The starting design was a nanobody of 113 residues, modelled against a YopX protein domain-containing protein from Listeria.

Starting nanobody: QVQLVESGGGLVQPGRSLRLSCAASGYTGIFYYMAWYRQAPGKQRELVASIHLFSPPEYADSVKGRFTISRDNGKNTVYLQMNSLKPEDTAVYYCNVALSDYWGQGTQVTVSS

Target: MIRINDLWNREELLIKNGIHFSDGSGVEVEISYYPVPDIKKGHYFSFLDVYKEDQENMTKIDVFKEIKLSNGFYCCVGEGSYGSEGFVAYLDERKNLLWVLYSETSNPFVNIMEECEGIVVAESSANFKIRLDVNKPTSLILK

Every structure and binding effect described here was computed, and none was measured. Residues are numbered sequentially along each chain, without an antibody numbering scheme.

The nanobody sat over the target's stretch from F21 to S25 and the strand from Y44 to S46. In CDR1, Y32 and Y33 made backbone hydrogen bonds to target D23. In CDR2, H52 lay against target F21 and Y44, while F54 reached target loop residues N135 and K136. In CDR3, L99 rested along the Y44 strand, and D101 formed a salt bridge with target K52. Each round altered the current lead, the best design up to that point.

Round 1 tried Y32M, which probably left the binder holding the target less tightly, according to the prediction. The tyrosine had packed against target F21 and D23, and with methionine the complex could not be placed reliably. A flexible chain may be a poor substitute for a flat ring here. The starting design remained the current lead.

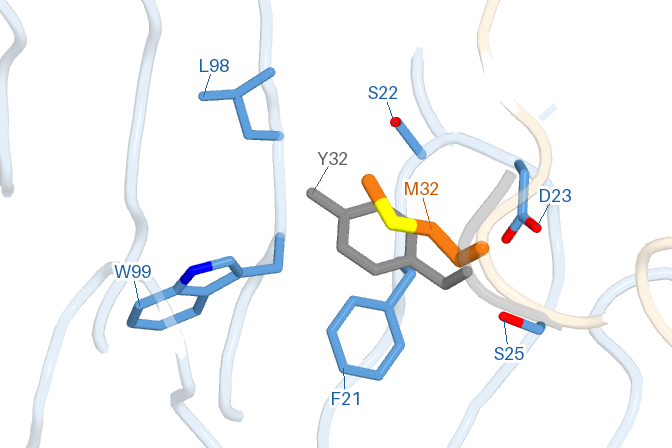
Y32M is shown near target F21, S22, D23, S25, L98 and W99, with the old side chain gray, the new one orange and target residues blue. Here and below, any dashes link polar atoms that lie close in one sampled model; some don't hold up in repeat predictions, and the text doesn't count them.

Given P56V in round 2, the model expected essentially unaltered binding. Neither proline nor valine at this CDR2 position kept in contact with the target, and the change was set aside.

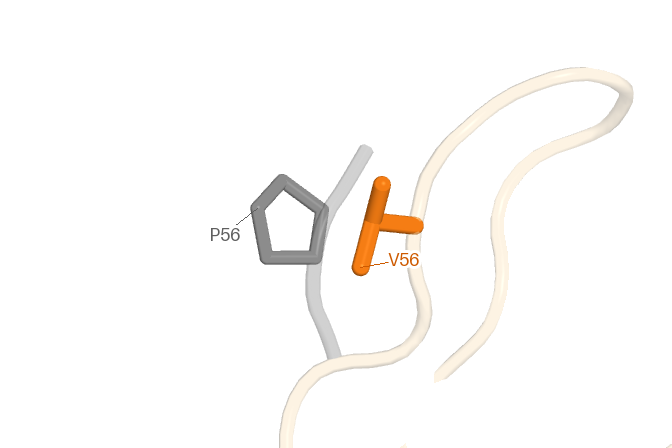
P56V is shown with no target residue close enough to draw.

In round 3, the S50I change was predicted to help binding. The CDR2 serine had made no lasting contact, whereas isoleucine packed against target Y44, plausibly giving that ring a nonpolar partner. Binder E58 also gained a hydrogen bond to Y44, and binder F54 a backbone hydrogen bond to target T138. S50I was carried forward.

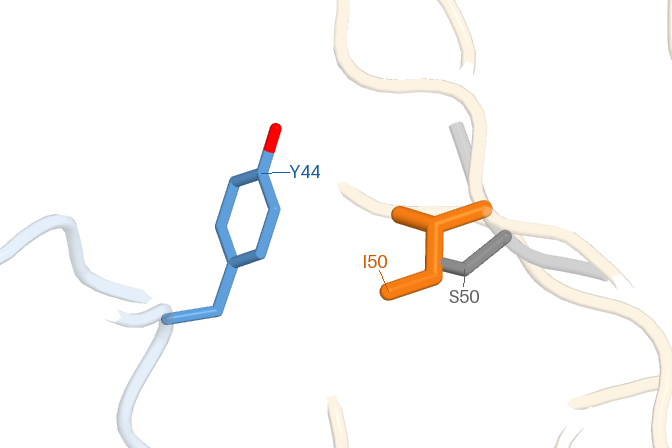
S50I is shown beside target Y44.

In the L99Q variant of round 4, predicted recognition of the target was far poorer. The leucine had lain along target Y44, F45 and S46, with a backbone hydrogen bond to S46, and the variant had no dependable binding pose. Glutamine offers the same backbone, so the likely problem was a polar amide where nonpolar packing was needed. Leucine stayed.

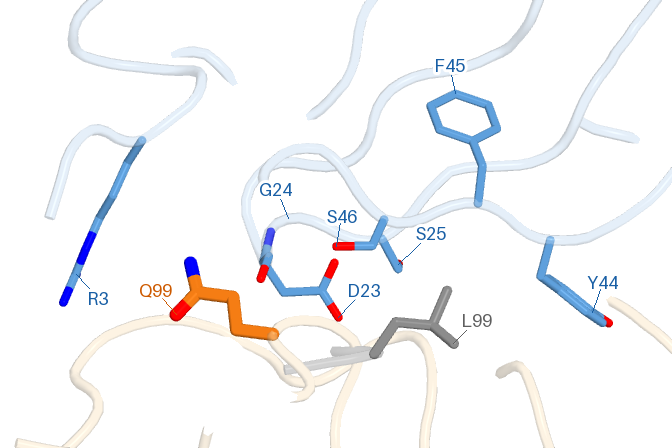
L99Q is laid onto the earlier design's pose, among target R3, D23 to S25 and Y44 to S46.

The A98G change in round 5 seemed to help in the model. Alanine in CDR3 had pressed on target D23, while glycine only grazed D23, G24 and S25, and binder L99 lost its packing on target Y44. These contacts do not explain the gain, though glycine may let the loop bend more comfortably. A98G joined S50I in the current lead.

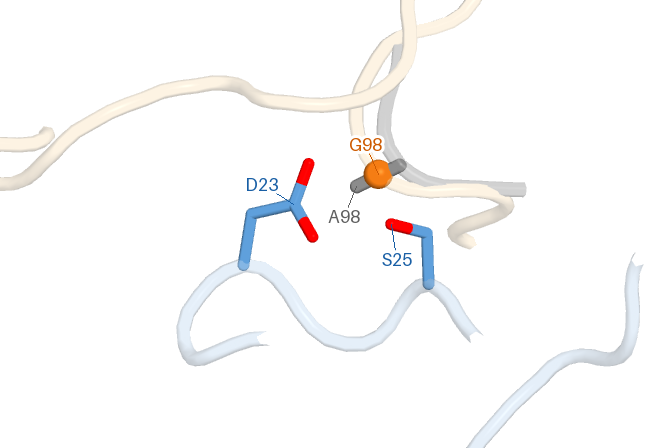
A98G is shown beside target D23 and S25.

Round 6 combined S55V+P57T in CDR2, and the computed result was probably tighter binding. Serine 55 had only brushed target Y44, but valine nestled against F21, Y44 and T138. Position 57 made no stable contact before or after. Elsewhere, binder Y32 gained packing and a hydrogen bond with target S22, binder Y27 traded target S22 and D23 for packing on R3, and binder F54 left target K136. Valine's nonpolar contact is an attractive explanation, but neither change was tested alone. Both were carried forward.

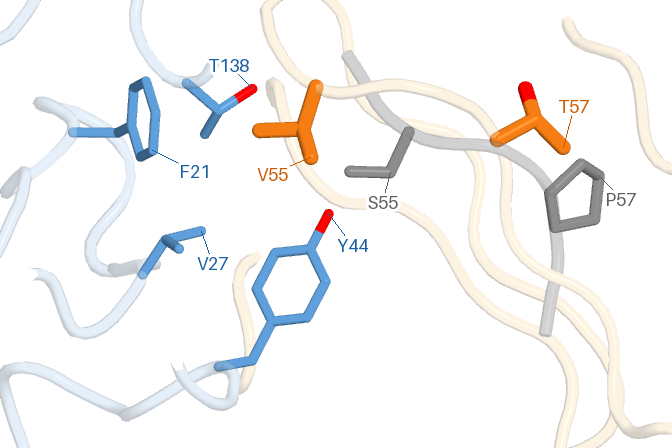
S55V+P57T is shown with target F21, V27, Y44 and T138.

Given Y32H in round 7, the model expected much the same binding. Histidine reproduced tyrosine's packing on target F21, S22 and D23, along with its hydrogen bonds to S22 and D23. Set beside the methionine result, this suggests that a flat ring with a polar group suits the site. The current lead kept tyrosine.

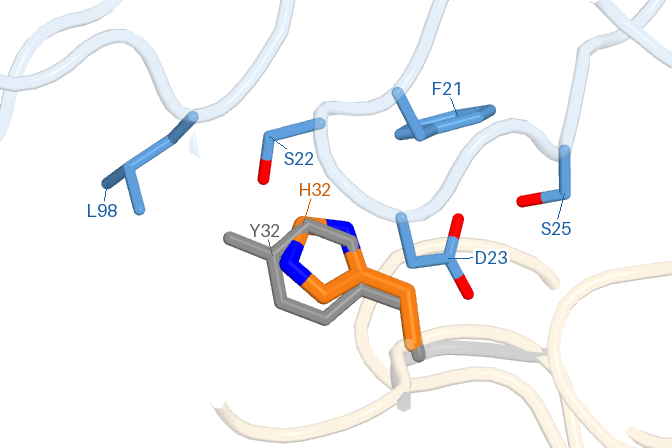
Y32H is shown with target F21, S22, D23, S25 and L98.

In round 8, the Y102T change was roughly neutral for predicted binding. This CDR3 tyrosine had only skimmed target M1, so there was apparently little to lose when threonine fell out of contact. The change was not kept.

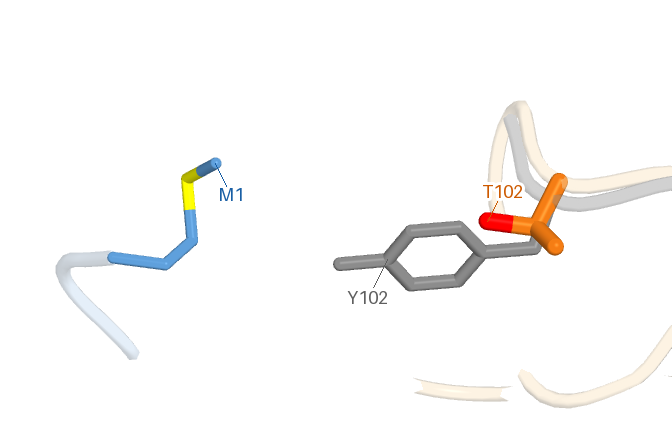
Y102T is shown near target M1.

In the H52N+G98Y variant of round 9, modelled recognition was far poorer. H52 had packed against target F21 and Y44 and hydrogen-bonded to S25, while G98 had lain just within reach of target D23 to S25. No convincing pose emerged for the variant. Losing the ring at 52, crowding the loop at 98, or both could have been responsible. Neither change was kept.

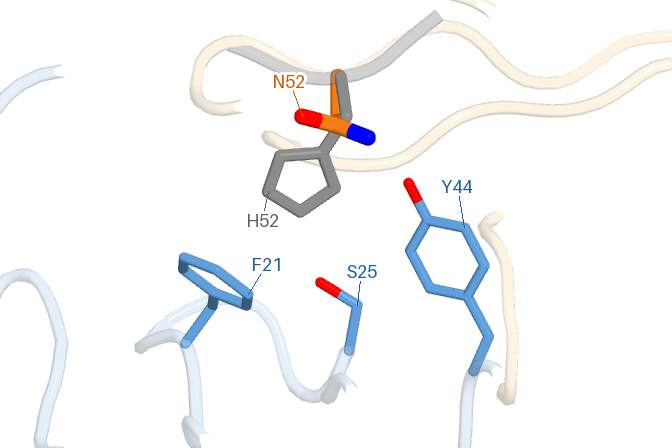
H52N is laid onto the earlier design's pose beside target F21, S25 and Y44.

The Y33F change in round 10 seemed to hurt predicted binding badly. Phenylalanine preserved the backbone hydrogen bond to target D23 and the packing on S25 and Y44. Binder V55 lost touch with target T138, and binder F31 gained contact with D23. Only a hydroxyl had been removed, so it appears to matter, although the contacts do not show why. Tyrosine stayed.

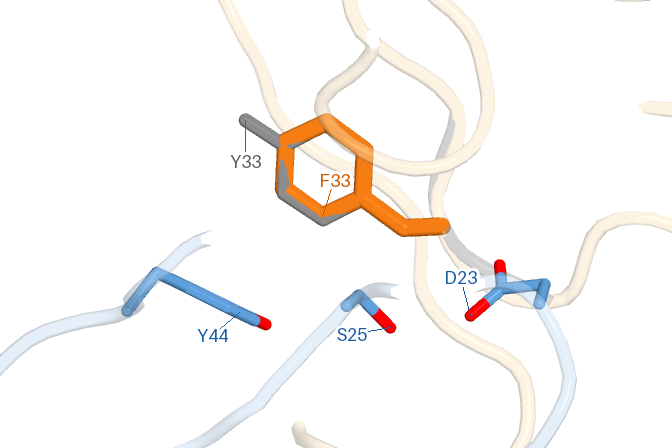
Y33F is shown with target D23, S25 and Y44.

Round 11 tried I50F, which probably left the modelled binder gripping far less tightly. Like isoleucine, phenylalanine packed on target Y44, but contacts shifted elsewhere. Binder Y32 gave up target S22 for a hydrogen bond to the backbone of target L98, binder Y27 stopped packing on target R3, and binder F54 gained target K136 and T138. The larger ring may have nudged the nanobody out of its seat, so this site seems to have a size limit. Isoleucine stayed.

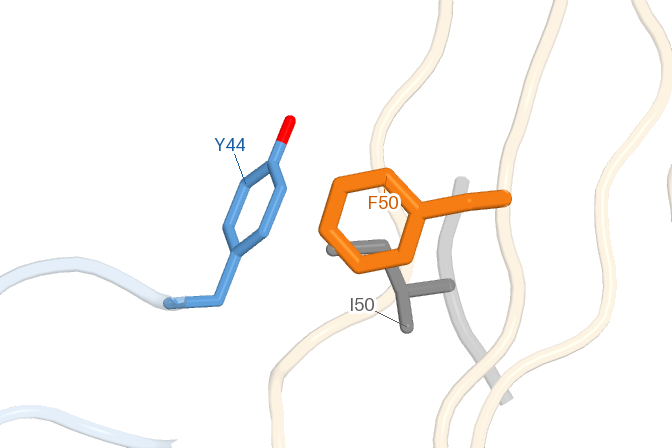
I50F is shown beside target Y44.

Given H52L+Y102F in round 12, the model expected greatly diminished binding. Leucine 52 only brushed target F21 and T138, without histidine's packing on Y44 or hydrogen bond to S25, and F102 lost the faint contact with target M1. Binder T57 gained a hydrogen bond to Y44, but binder Y32 lost target S22 and binder Y27 its packing on target R3. The pair was discarded.

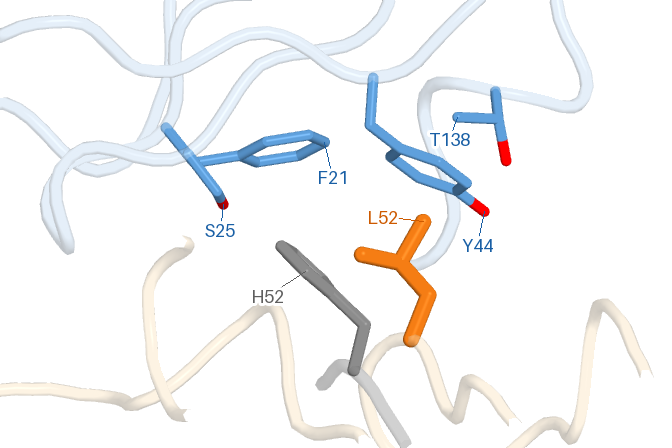
H52L is shown with target F21, S25, Y44 and T138.

In round 13, the Y102F change alone was predicted to be about neutral for binding. The light touch on target M1 again disappeared, at no evident cost, which points to H52L as the source of the previous loss. Separating a pair in this way shows which member deserves suspicion. The current lead was unchanged.

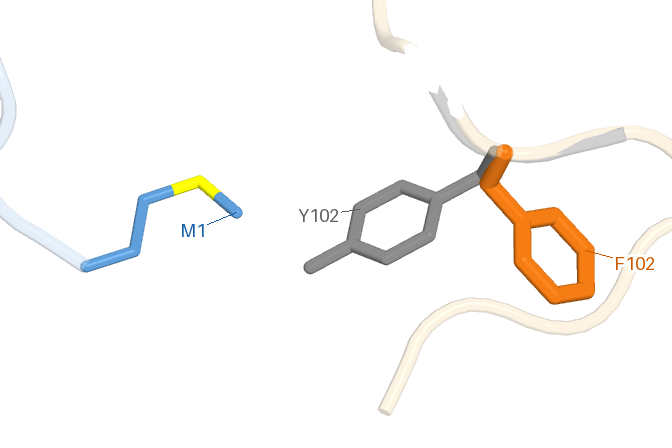
Y102F is shown near target M1.

In the Y27L+Y33N variant of round 14, computed recognition was far poorer. In CDR1, Y27 had packed on and hydrogen-bonded to target R3, and Y33 had spanned target D23, S25 and Y44. The variant could not be positioned with confidence. The sensitivity seen with Y33F makes Y33N a plausible cause, but Y27L was never tested separately. Both tyrosines stayed.

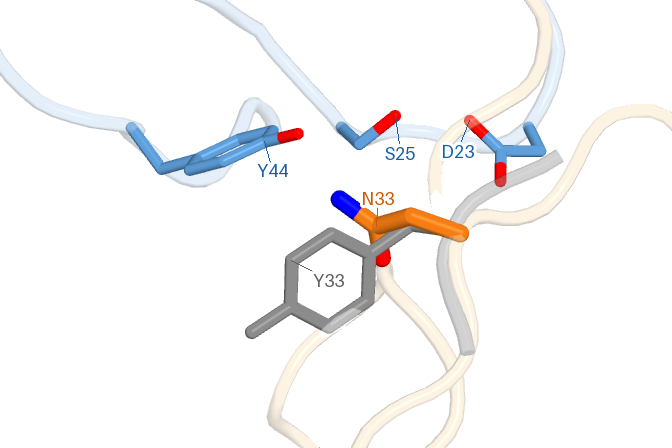
Y33N is laid onto the earlier design's pose beside target D23, S25 and Y44.

The H52V change in round 15 seemed to hurt greatly in the prediction. Valine still met target Y44 but lacked histidine's packing on F21 and hydrogen bond to S25. Binder F54 exchanged target F21 for K136, binder Y32 lost target S22, and binder Y27 and F31 settled against target D23. Every variant that replaced H52, with either a polar or a nonpolar residue, fared far worse, suggesting that the site needs a ring and a hydrogen-bonding group together. Histidine stayed.

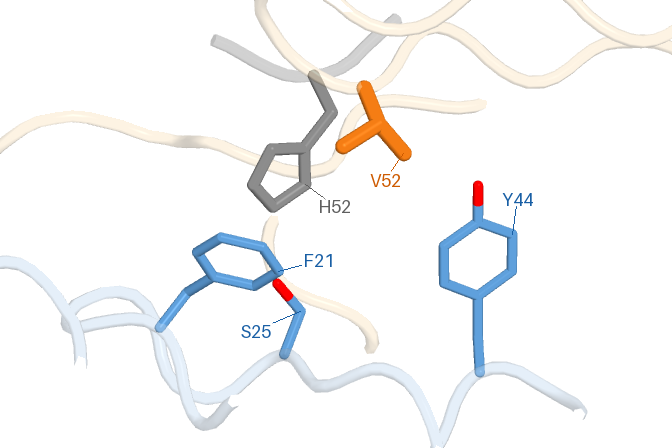
H52V is shown with target F21, S25 and Y44.

Round 16 tried L53Y, which by the model's estimate probably left binding about as tight. The CDR2 leucine had lightly touched target N135 and K136, and tyrosine only grazed N135, as befits a position at the rim of the interface. The change was not kept.

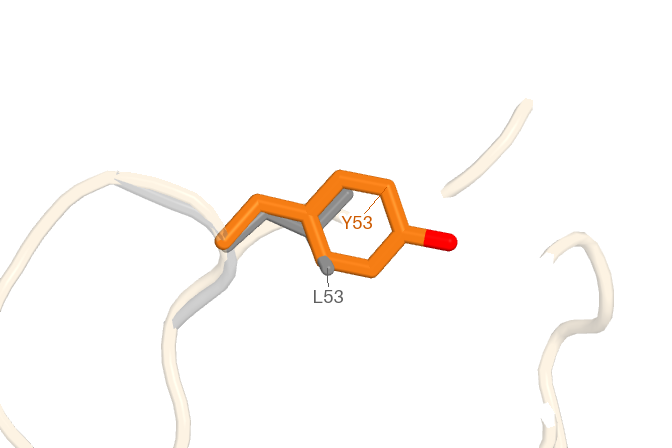
L53Y is shown with no target residue close enough to draw.

Given V55L in round 17, the model expected diminished binding. Leucine kept valine's contacts with target Y44 and T138 but reached V27 in place of F21. Binder H52 lost its hydrogen bond to target S25, and binder Y32 swapped target S22 for the backbone of target L98. Binder F54 gained packing on target K136 and a backbone hydrogen bond to T138, evidently without making up the loss. The longer side chain may have displaced its neighbours, and valine stayed.

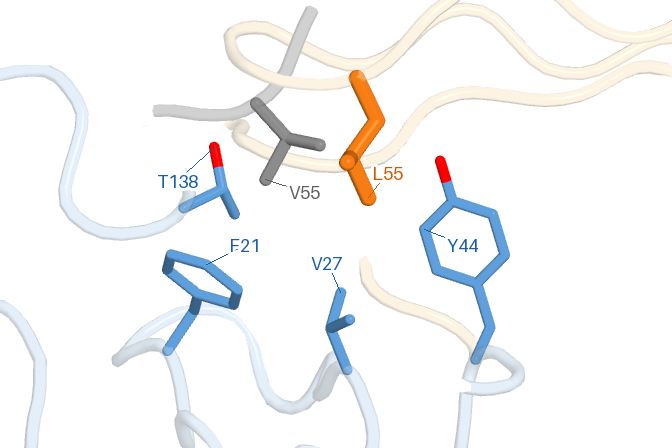
V55L is shown with target F21, V27, Y44 and T138.

The best design overall was the one from round 6, carrying S50I+S55V+P57T+A98G. It was predicted to bind far better than the start, and its interface was modelled with confidence.

Final nanobody: QVQLVESGGGLVQPGRSLRLSCAASGYTGIFYYMAWYRQAPGKQRELVAIIHLFVPTEYADSVKGRFTISRDNGKNTVYLQMNSLKPEDTAVYYCNVGLSDYWGQGTQVTVSS

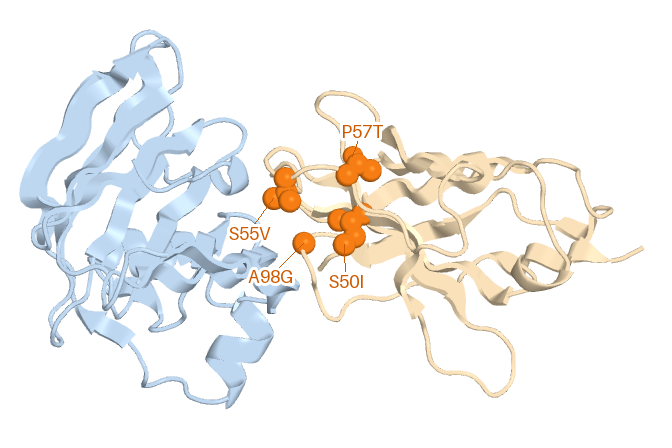
The final complex is shown with the target pale blue, the binder pale orange and the side chains that differ from the start as orange spheres.

The predictions favor a binder that covers target F21 and Y44 with closely fitted side chains while hydrogen-bonding to S22, D23 and S25. On the nanobody, that means histidine at 52, tyrosine with its hydroxyl at 33, nonpolar leucine at 99, and a polar ring such as tyrosine or histidine at 32. They also favor isoleucine at 50, glycine at 98 and valine at 55, the last introduced together with threonine at 57. Around this core, binder Y27 met target R3, binder F54 lay against target F21, W99, N135 and P137, and binder D101 paired with target K52, though none of these was changed alone. Binder positions 53, 56 and 102 tolerated the changes tried but offered no gain. The predictions argue against larger side chains at 50 or 55, methionine at 32, a polar amide at 99, and replacing H52 or Y33, even with a close chemical relative of the tyrosine.